# Designing a minibinder against a DUF305 protein

The target was a DUF305 domain-containing protein from Nonomuraea.

Target sequence: MGQTPQPTVASDVRFAEAMIPHHRQALEMTSLVDDRTTTPAIRLFARQIAAAQNPEIKTMTGWLAELGRTPPAEHEHGGPAAGYGMATEAEMNALRAAKGGAFDRLFLRLMTRHHEGAVKMAGEQLAAGRDQRMRLLAKDVYSGQSIEIARMRKVLDSLPA

Starting binder: MVTRNQRAFARYVVERVRRGTASRDEIRIYIDIVEDHLKEVKDDPERVRFYRRVLRILRRRLR

Folding the sequences together gives this model.
């Protein structure tokens, strides 16, 4: 039995290639907030998510470029991120059409599911990945988004019916 | 540099363990992350003591 090639590098690449479009959809969702709700908690979540996930995308795209790989295109929304809580096109259209309290509830439901997918993906990277930078990023995603899920659930529970 | 919410995460994971809602696989991930947080604060005795206490709680539940 020969040694396998660096399988941890391949797993690390798949993680970055899936997480980039996953993060880009979260940023698309946060971009809808300013025009659709004045609720302070929702606007705060949008700012915090964007502040965390923009630099994480830069880390992952830069890391792929260092490996001589082309990062996923900015308009690529599906593919390897499927099964990690991505919003469907119908769900994104519903979010774009919603305003006020209806927007708040839908945003929190979709973003919570989206975050649960990121935590799952990060956990899988921590189980199988070997690259130190991608493992550090996965730990930041795991811990940060777990807290954000808890906070978003609390706000959703507090919203008027 | 570092994590956005190290202290908040430590509180979150202790609460999950106290409630019995964390799986064994999740607790292993929590330990891995909190061990990194501990390394980042090694020059602060109060924070070292805090994270060591968190790790004791997590490790006891795993065993």
């Amino acid at each position: 039995m020969g040694q396998t090639p660096q399988p941890t590098v391949a797993s690390d690449v798949r993680f970055a290639e899936a997480m980039i479009p996953h993060h880009r959809q979260a940023l698309e969702m946060t971009s809808l907030v300013d025009d659709r709700t004045t609720t302070p908690a929702i606007r705060l979540f949008a700012r915090q998510i964007a502040a965390a996930q923009n630099p994480e995308i830069k880390t992952m795209t830069g890391w792929l470029a260092e490996l001589g790989r082309t990062p996923p295109a900015e308009h690529e929304h599906g593919g390897p991120a499927a099964g990690y809580g991505m919003a469907t096109e119908a769900e994104m259209n519903a979010l774009r059409a919603a305003k006020g309290g209806a927007f708040d509830r839908l945003f929190l439901r979709l973003m919570t599911r989206h975050h649960e997918g990121a935590v799952k993906m990060a956990g899988e990277q921590l189980a199988a990945g070997r690259d130190q930078r991608m493992r550090l990023l996965a730990k930041d995603v795991y811990s940060g988004q777990s807290i954000e899920i808890a906070r978003m659930r609390k706000v959703l529970d507090s919203l008027p019916a | 540099m570092v994590t956005r919410n190290q202290r908040a995460f430590a509180r979150y994971v202790v609460e999950r363990v106290r409630r019995g809602t964390a799986s064994r696989d999740e607790i292993r991930i929590y330990i891995d992350i909190v061990e990194d947080h501990l390394k980042e604060v090694k020059d602060d005795p109060e924070r070292v003591r805090f994270y060591r206490r968190v790790l004791r709680i997590l490790r006891r539940r795993l065993r």

Every structure and binding effect described here was computed, and none was measured.

## Around the target's Y142

We began with V2A+E26I+I29L+Y30W. On the binder, I29 and Y30 rested against the target's Y142, E26 grazed it, and V2 had no lasting contact. Predicted affinity decreased sharply. L29 also reached the target's L126 and W30 hydrogen-bonded to Y142, but binder I33 lost touch with target S143. Added contacts did not guarantee a better design.

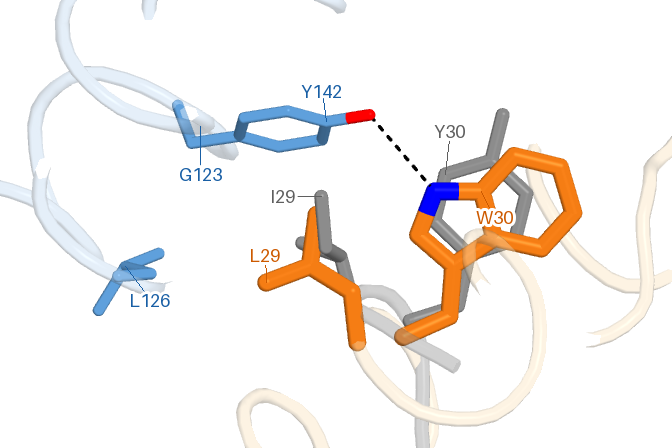
I29L and Y30W near target G123, L126 and Y142, with old side chains gray, new ones orange and target residues blue. Dashes in these pictures mark polar contacts in a single prediction; the text follows the consensus of the predictions, so the two can differ.

Next came N5D+E26Q, changing an asparagine that lay against target I147 and the glutamate beside target Y142. Predicted affinity decreased greatly, and the binder could not be placed reliably. Both edits swapped amide and acid, so altered charge may have mattered, though neither could be blamed individually.

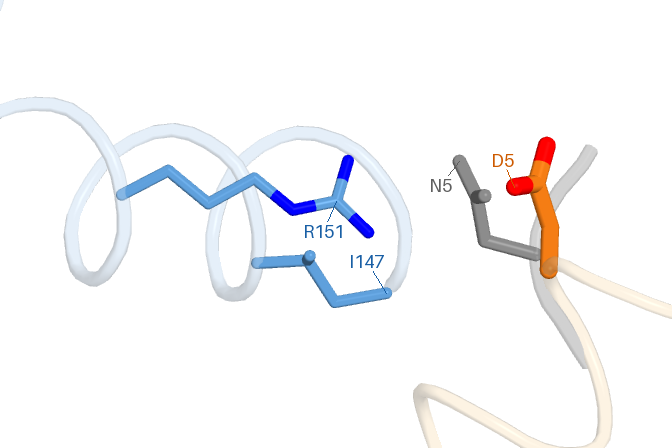
N5D, overlaid on the working design's pose, near target I147 and R151.

F9N+I33N replaced two hydrophobic residues: F9 touched target S143 and I147, while I33 touched K139, Y142 and S143. The decrease in predicted affinity was large, with no dependable binding geometry. Small polar amides probably could not replace that greasy surface.

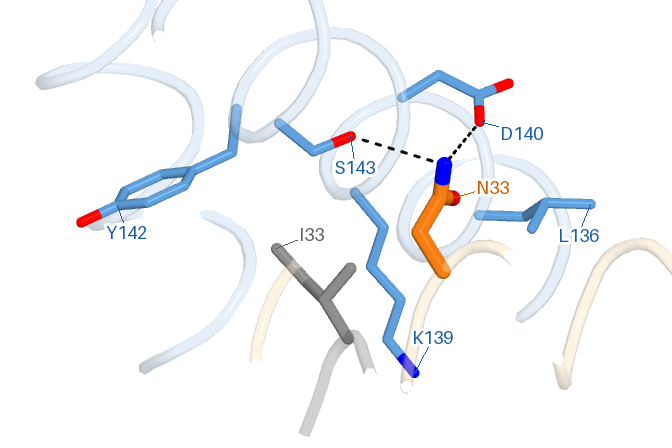
I33N among target L136, K139, D140, Y142 and S143.

R4D+E26K reversed two charges, at an arginine with no stable target partner and the glutamate at the edge of target Y142. Predicted affinity decreased steeply. D4 remained unengaged and K26 still only brushed Y142, so the contacts offered no explanation.

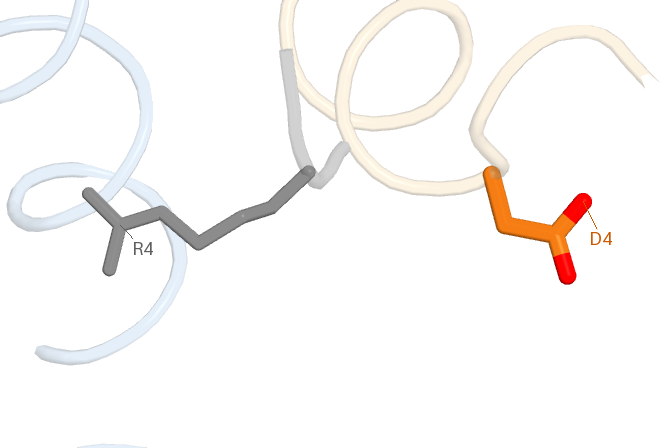
R4D, with the old binder overlaid on the new pose and no target residue close enough to draw.

In E26K+I29V, both original residues met target Y142, I29 more firmly. This candidate showed a large decrease in predicted affinity, and the binder shifted. V29 now touched target I147, while K26 sat near target K139. Repulsion between the lysines and weaker anchoring by the shorter valine were both plausible causes.

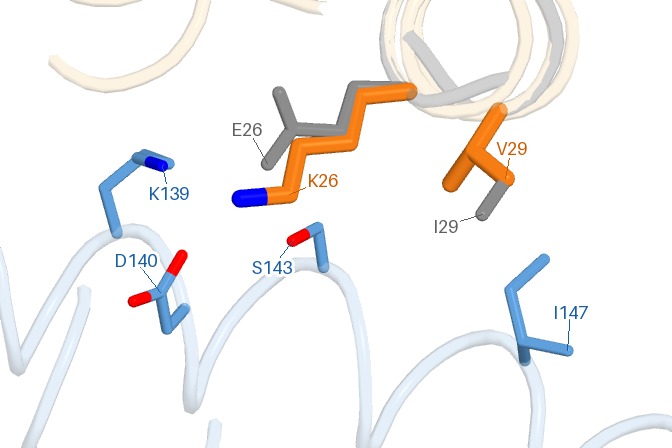
I29V and E26K, with the old binder overlaid on the new pose, near target K139, D140, S143 and I147.

## Across both binder helices

Y12T+D32Q+I33E+D36W altered four contacting residues. Y12 lay against target S146 and A150, and I33 against K139, Y142 and S143; D32 formed salt bridges with target R135 and K139, and D36 with K139. Predicted affinity decreased heavily, leaving the placement uncertain. Removing both acids while putting a charge in a hydrophobic position probably cost too much.

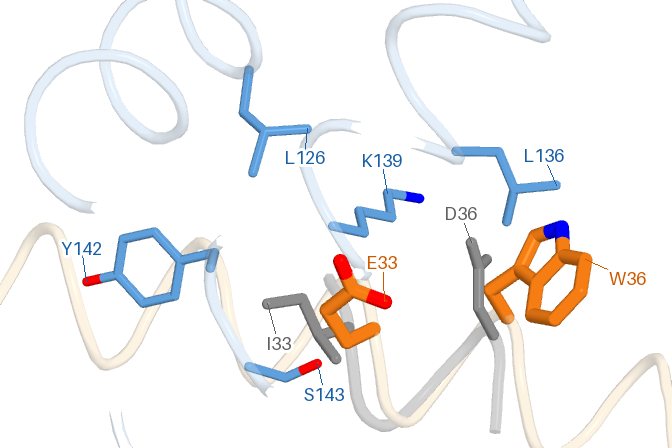
I33E and D36W, overlaid on the working design's pose, near target L126, L136, K139, Y142 and S143.

We then tried R4Y+A8Y+E26M+I29D. A8 touched target I147, I29 leaned on Y142, E26 skimmed that ring, and R4 had no regular partner. A large decrease in predicted affinity followed, and no trustworthy complex emerged. Aspartate may have suited the aromatic surface poorly, or tyrosine may have crowded position 8.

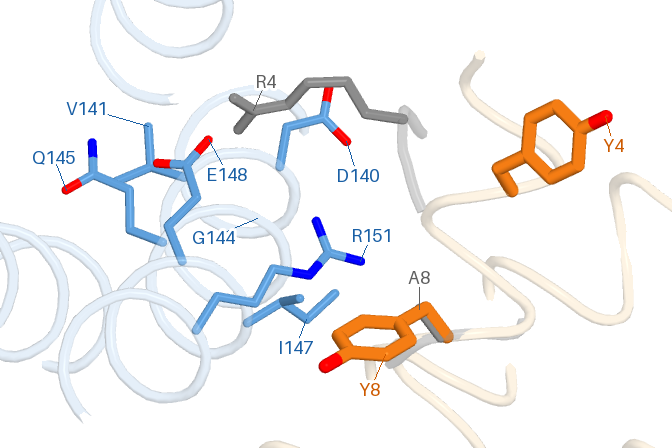
A8Y and R4Y, overlaid on the working design's pose, near target D140, G144, I147, E148 and R151.

F9I+E26Q+Y30I+D32H changed the ring against target S143 and I147, two residues beside target Y142, and the acid bridging R135 and K139. Predicted affinity decreased sharply, and the binding mode was unresolved. Isoleucine kept the hydrophobicity but lacked a broad aromatic face, and histidine lacked the negative charge; either might have mattered.

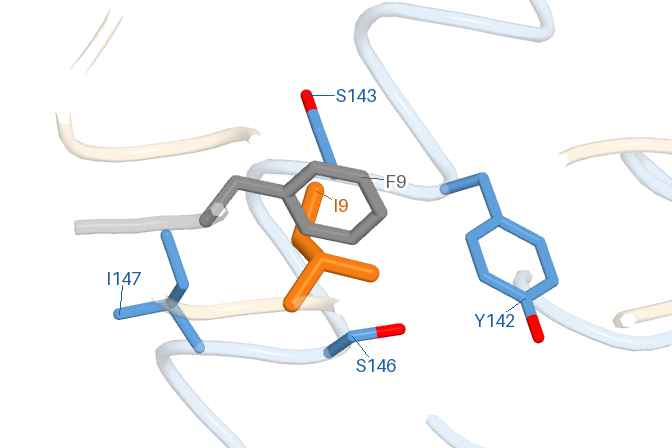
F9I near target Y142, S143, S146 and I147.

With F9T+D36Y, we replaced the phenylalanine covering target S143 and I147 and the aspartate paired with target K139. Predicted affinity decreased greatly, without a credible docked structure. Threonine probably left much of the ring's space empty, though the accompanying loss of the acid prevented a clean attribution.

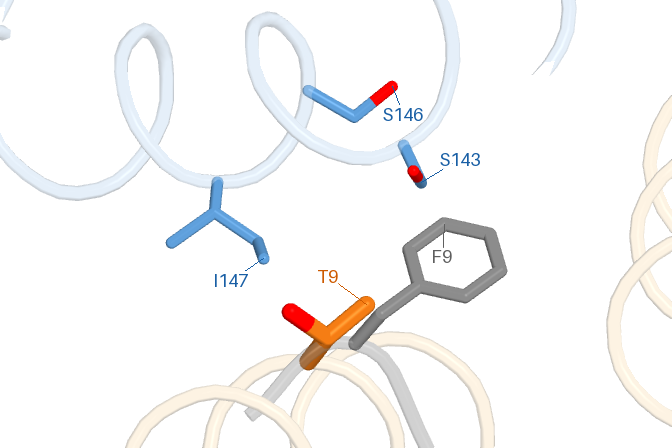
F9T, overlaid on the working design's pose, near target S143, S146 and I147.

## The periphery and the target's K139 patch

A10G+K39A trimmed two binder residues that had no persistent target contact. Predicted affinity was essentially unchanged, and the starting binder remained the working design. Neither replacement engaged the target, although binder I29 picked up target G123. These positions apparently contributed little to the interface.

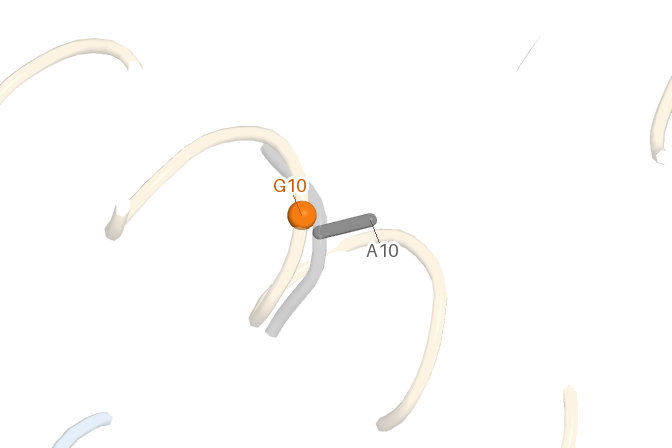
A10G, with no target residue close enough to draw.

E26D+D36F shortened the acid that grazed target Y142 and replaced the one bridging to target K139. Predicted affinity decreased, though less severely than in the earlier losses. D26 kept its faint contact, while F36 settled against target L136 and K139. That packing may not have repaid the lost salt bridge, but E26D could also have contributed.

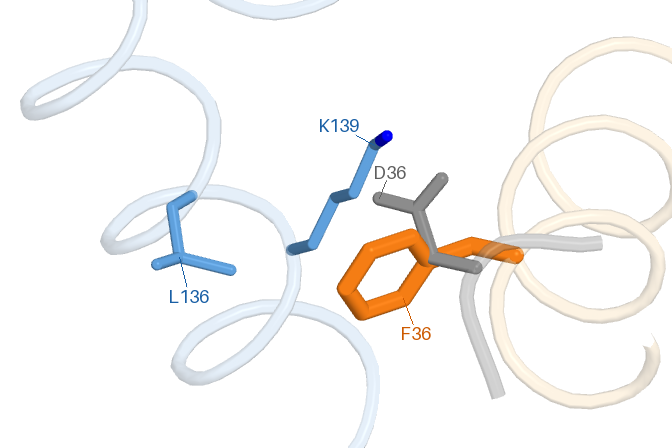
D36F beside target L136 and K139.

The next candidate was V2T+F9E+Y30R+I33V. V2 had no fixed partner, whereas F9, Y30 and I33 together covered target K139, Y142, S143 and I147. Predicted affinity decreased steeply, and the binder's position was undetermined. Exchanging two rings for charges while shortening the isoleucine probably dismantled the hydrophobic center.

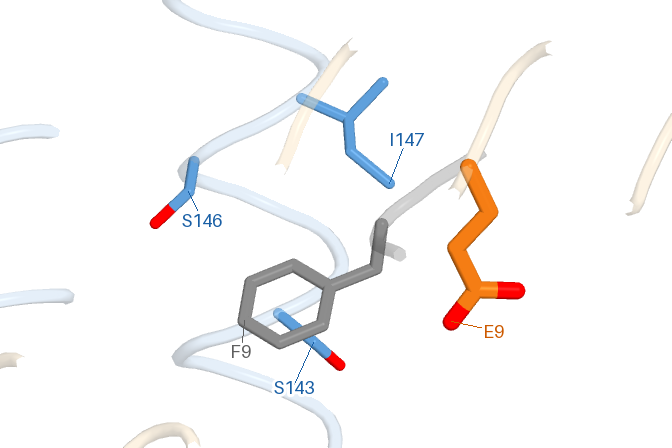
F9E, overlaid on the working design's pose, near target S143, S146 and I147.

V2F+I33F enlarged the unengaged V2 and the isoleucine nestled against target K139, Y142 and S143. The result was a large decrease in predicted affinity, with no reliable arrangement. Position 33 may have needed a particular shape as well as hydrophobicity, although V2F was not tested separately.

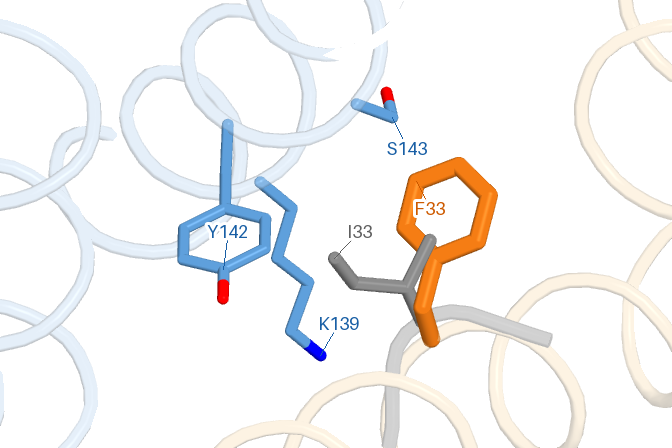
I33F, overlaid on the working design's pose, near target K139, Y142 and S143.

## Both ends of the target helix

A8E+D32E changed the alanine touching target I147 and the aspartate bridging target R135 and K139. Predicted affinity increased, and this became the working design. E8 retained I147 and added a salt bridge to target R151. E32 kept both bridges and also lay along K139. Elsewhere, binder N5 hydrogen-bonded to R151 and F9 reached target S146. Glutamate's length probably allowed charge pairing and packing together, though the edits' shares were unknown.

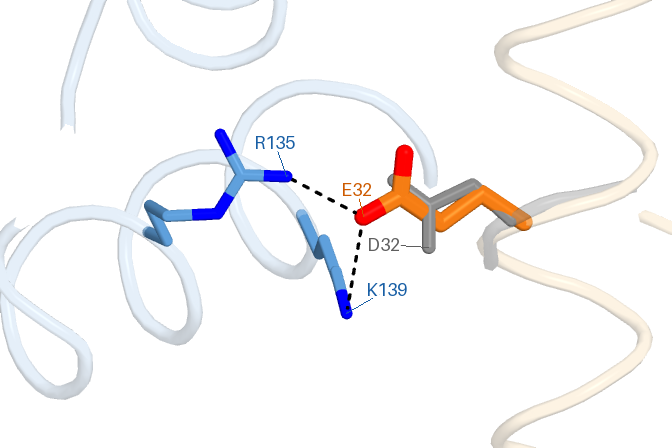
D32E with target R135 and K139.

On that background came M1S+N5R+Y12L+H37Y. N5 touched target I147 and hydrogen-bonded to R151, Y12 covered target S146 and A150, and neither M1 nor H37 had a steady partner. Predicted affinity increased again, and all four edits entered the working design. R5 formed a salt bridge with target E148 and a hydrogen bond to the backbone of G144, despite approaching the positive R151. Y37 hydrogen-bonded to target S143, L12 kept only S146, and S1 stayed free. The new polar links plausibly outweighed the lost contacts.

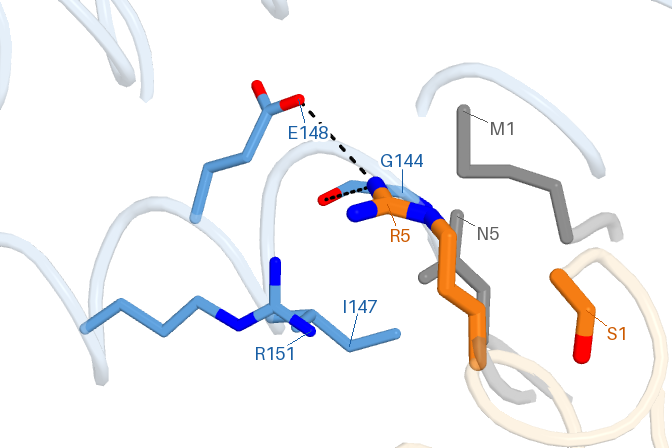
N5R and M1S, with target G144, I147, E148 and R151.

R16D+E26Y+E32D+I33L followed. R16 and E26 lightly touched target S146 and Y142, respectively; E32 bridged target R135 and K139, and I33 met K139 and Y142. Predicted affinity decreased sharply, and no convincing placement remained. Since D32 had formed both bridges in the starting binder, suspicion fell more on the other edits, including leucine's different branching.

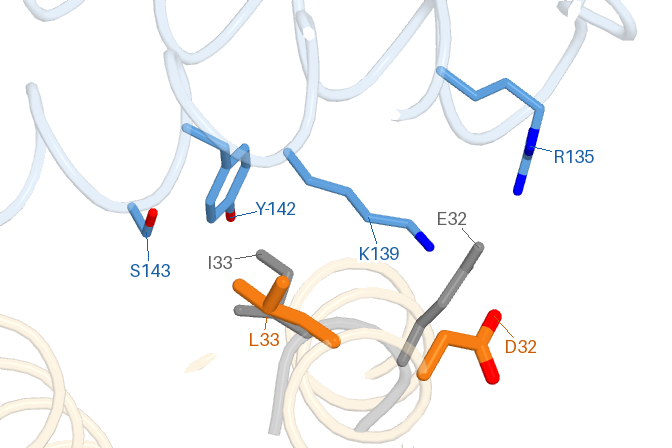
I33L and E32D, overlaid on the working design's pose, near target R135, K139, Y142 and S143.

In R5D+R28F+D36Y+K39R, we replaced the arginine linked to target G144 and E148, the aspartate paired with target K139, and two residues without lasting contacts. Predicted affinity stayed about level, so the working design was retained. D5 touched target I147 and bridged to R151, and Y36 lay against target L136 and K139. F28 found no partner, while binder R39 approached the like-charged K139. Gains and losses may have balanced. D5 and Y36 had each appeared in much poorer candidates, so their effects apparently depended on context.

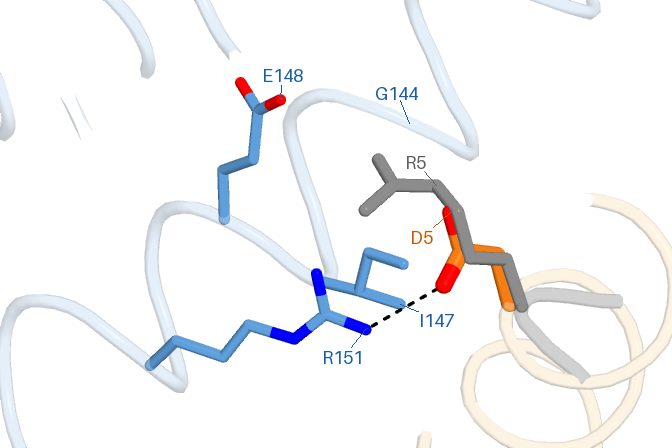
R5D near target G144, I147, E148 and R151.

## What the target's helical face favored

The best design overall carried M1S+N5R+A8E+Y12L+D32E+H37Y. Its predicted affinity showed a large increase over the start, and its interface was modelled with confidence.

Final binder: SVTRRQREFARLVVERVRRGTASRDEIRIYIEIVEDYLKEVKDDPERVRFYRRVLRILRRRLR

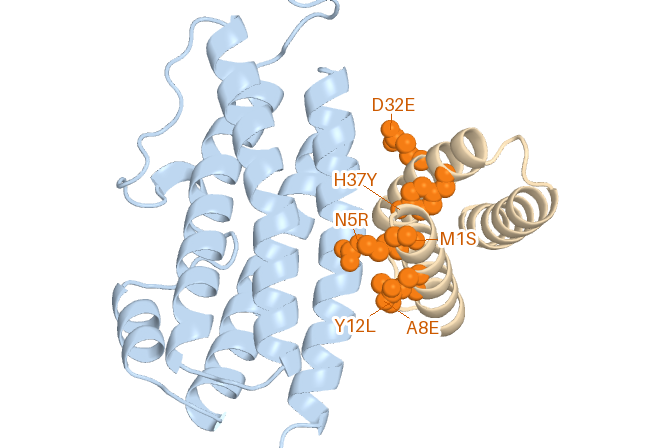
The whole final complex, with the target pale blue, the binder pale orange and side chains that differ from the start as orange spheres.

The predictions favored a closely fitted hydrophobic center: binder F9 across target Y142, S143, S146 and I147, with I29, Y30 and I33 around Y142. Leucine sufficed at position 12, and Y37 offered a hydrogen bond to target S143.

Around that center, they favored complementary charges: binder E32 and D36 facing target R135 and K139, E8 facing R151, and R5 reaching E148. Positions 5 and 36 allowed alternatives in one combination.

The predictions argued against polar or smaller replacements for F9 and against reshaping I33. Every candidate that changed E26 also fared worse, for reasons its slight contact did not explain. Because edits always came in groups, these preferences remained inferences about individual positions.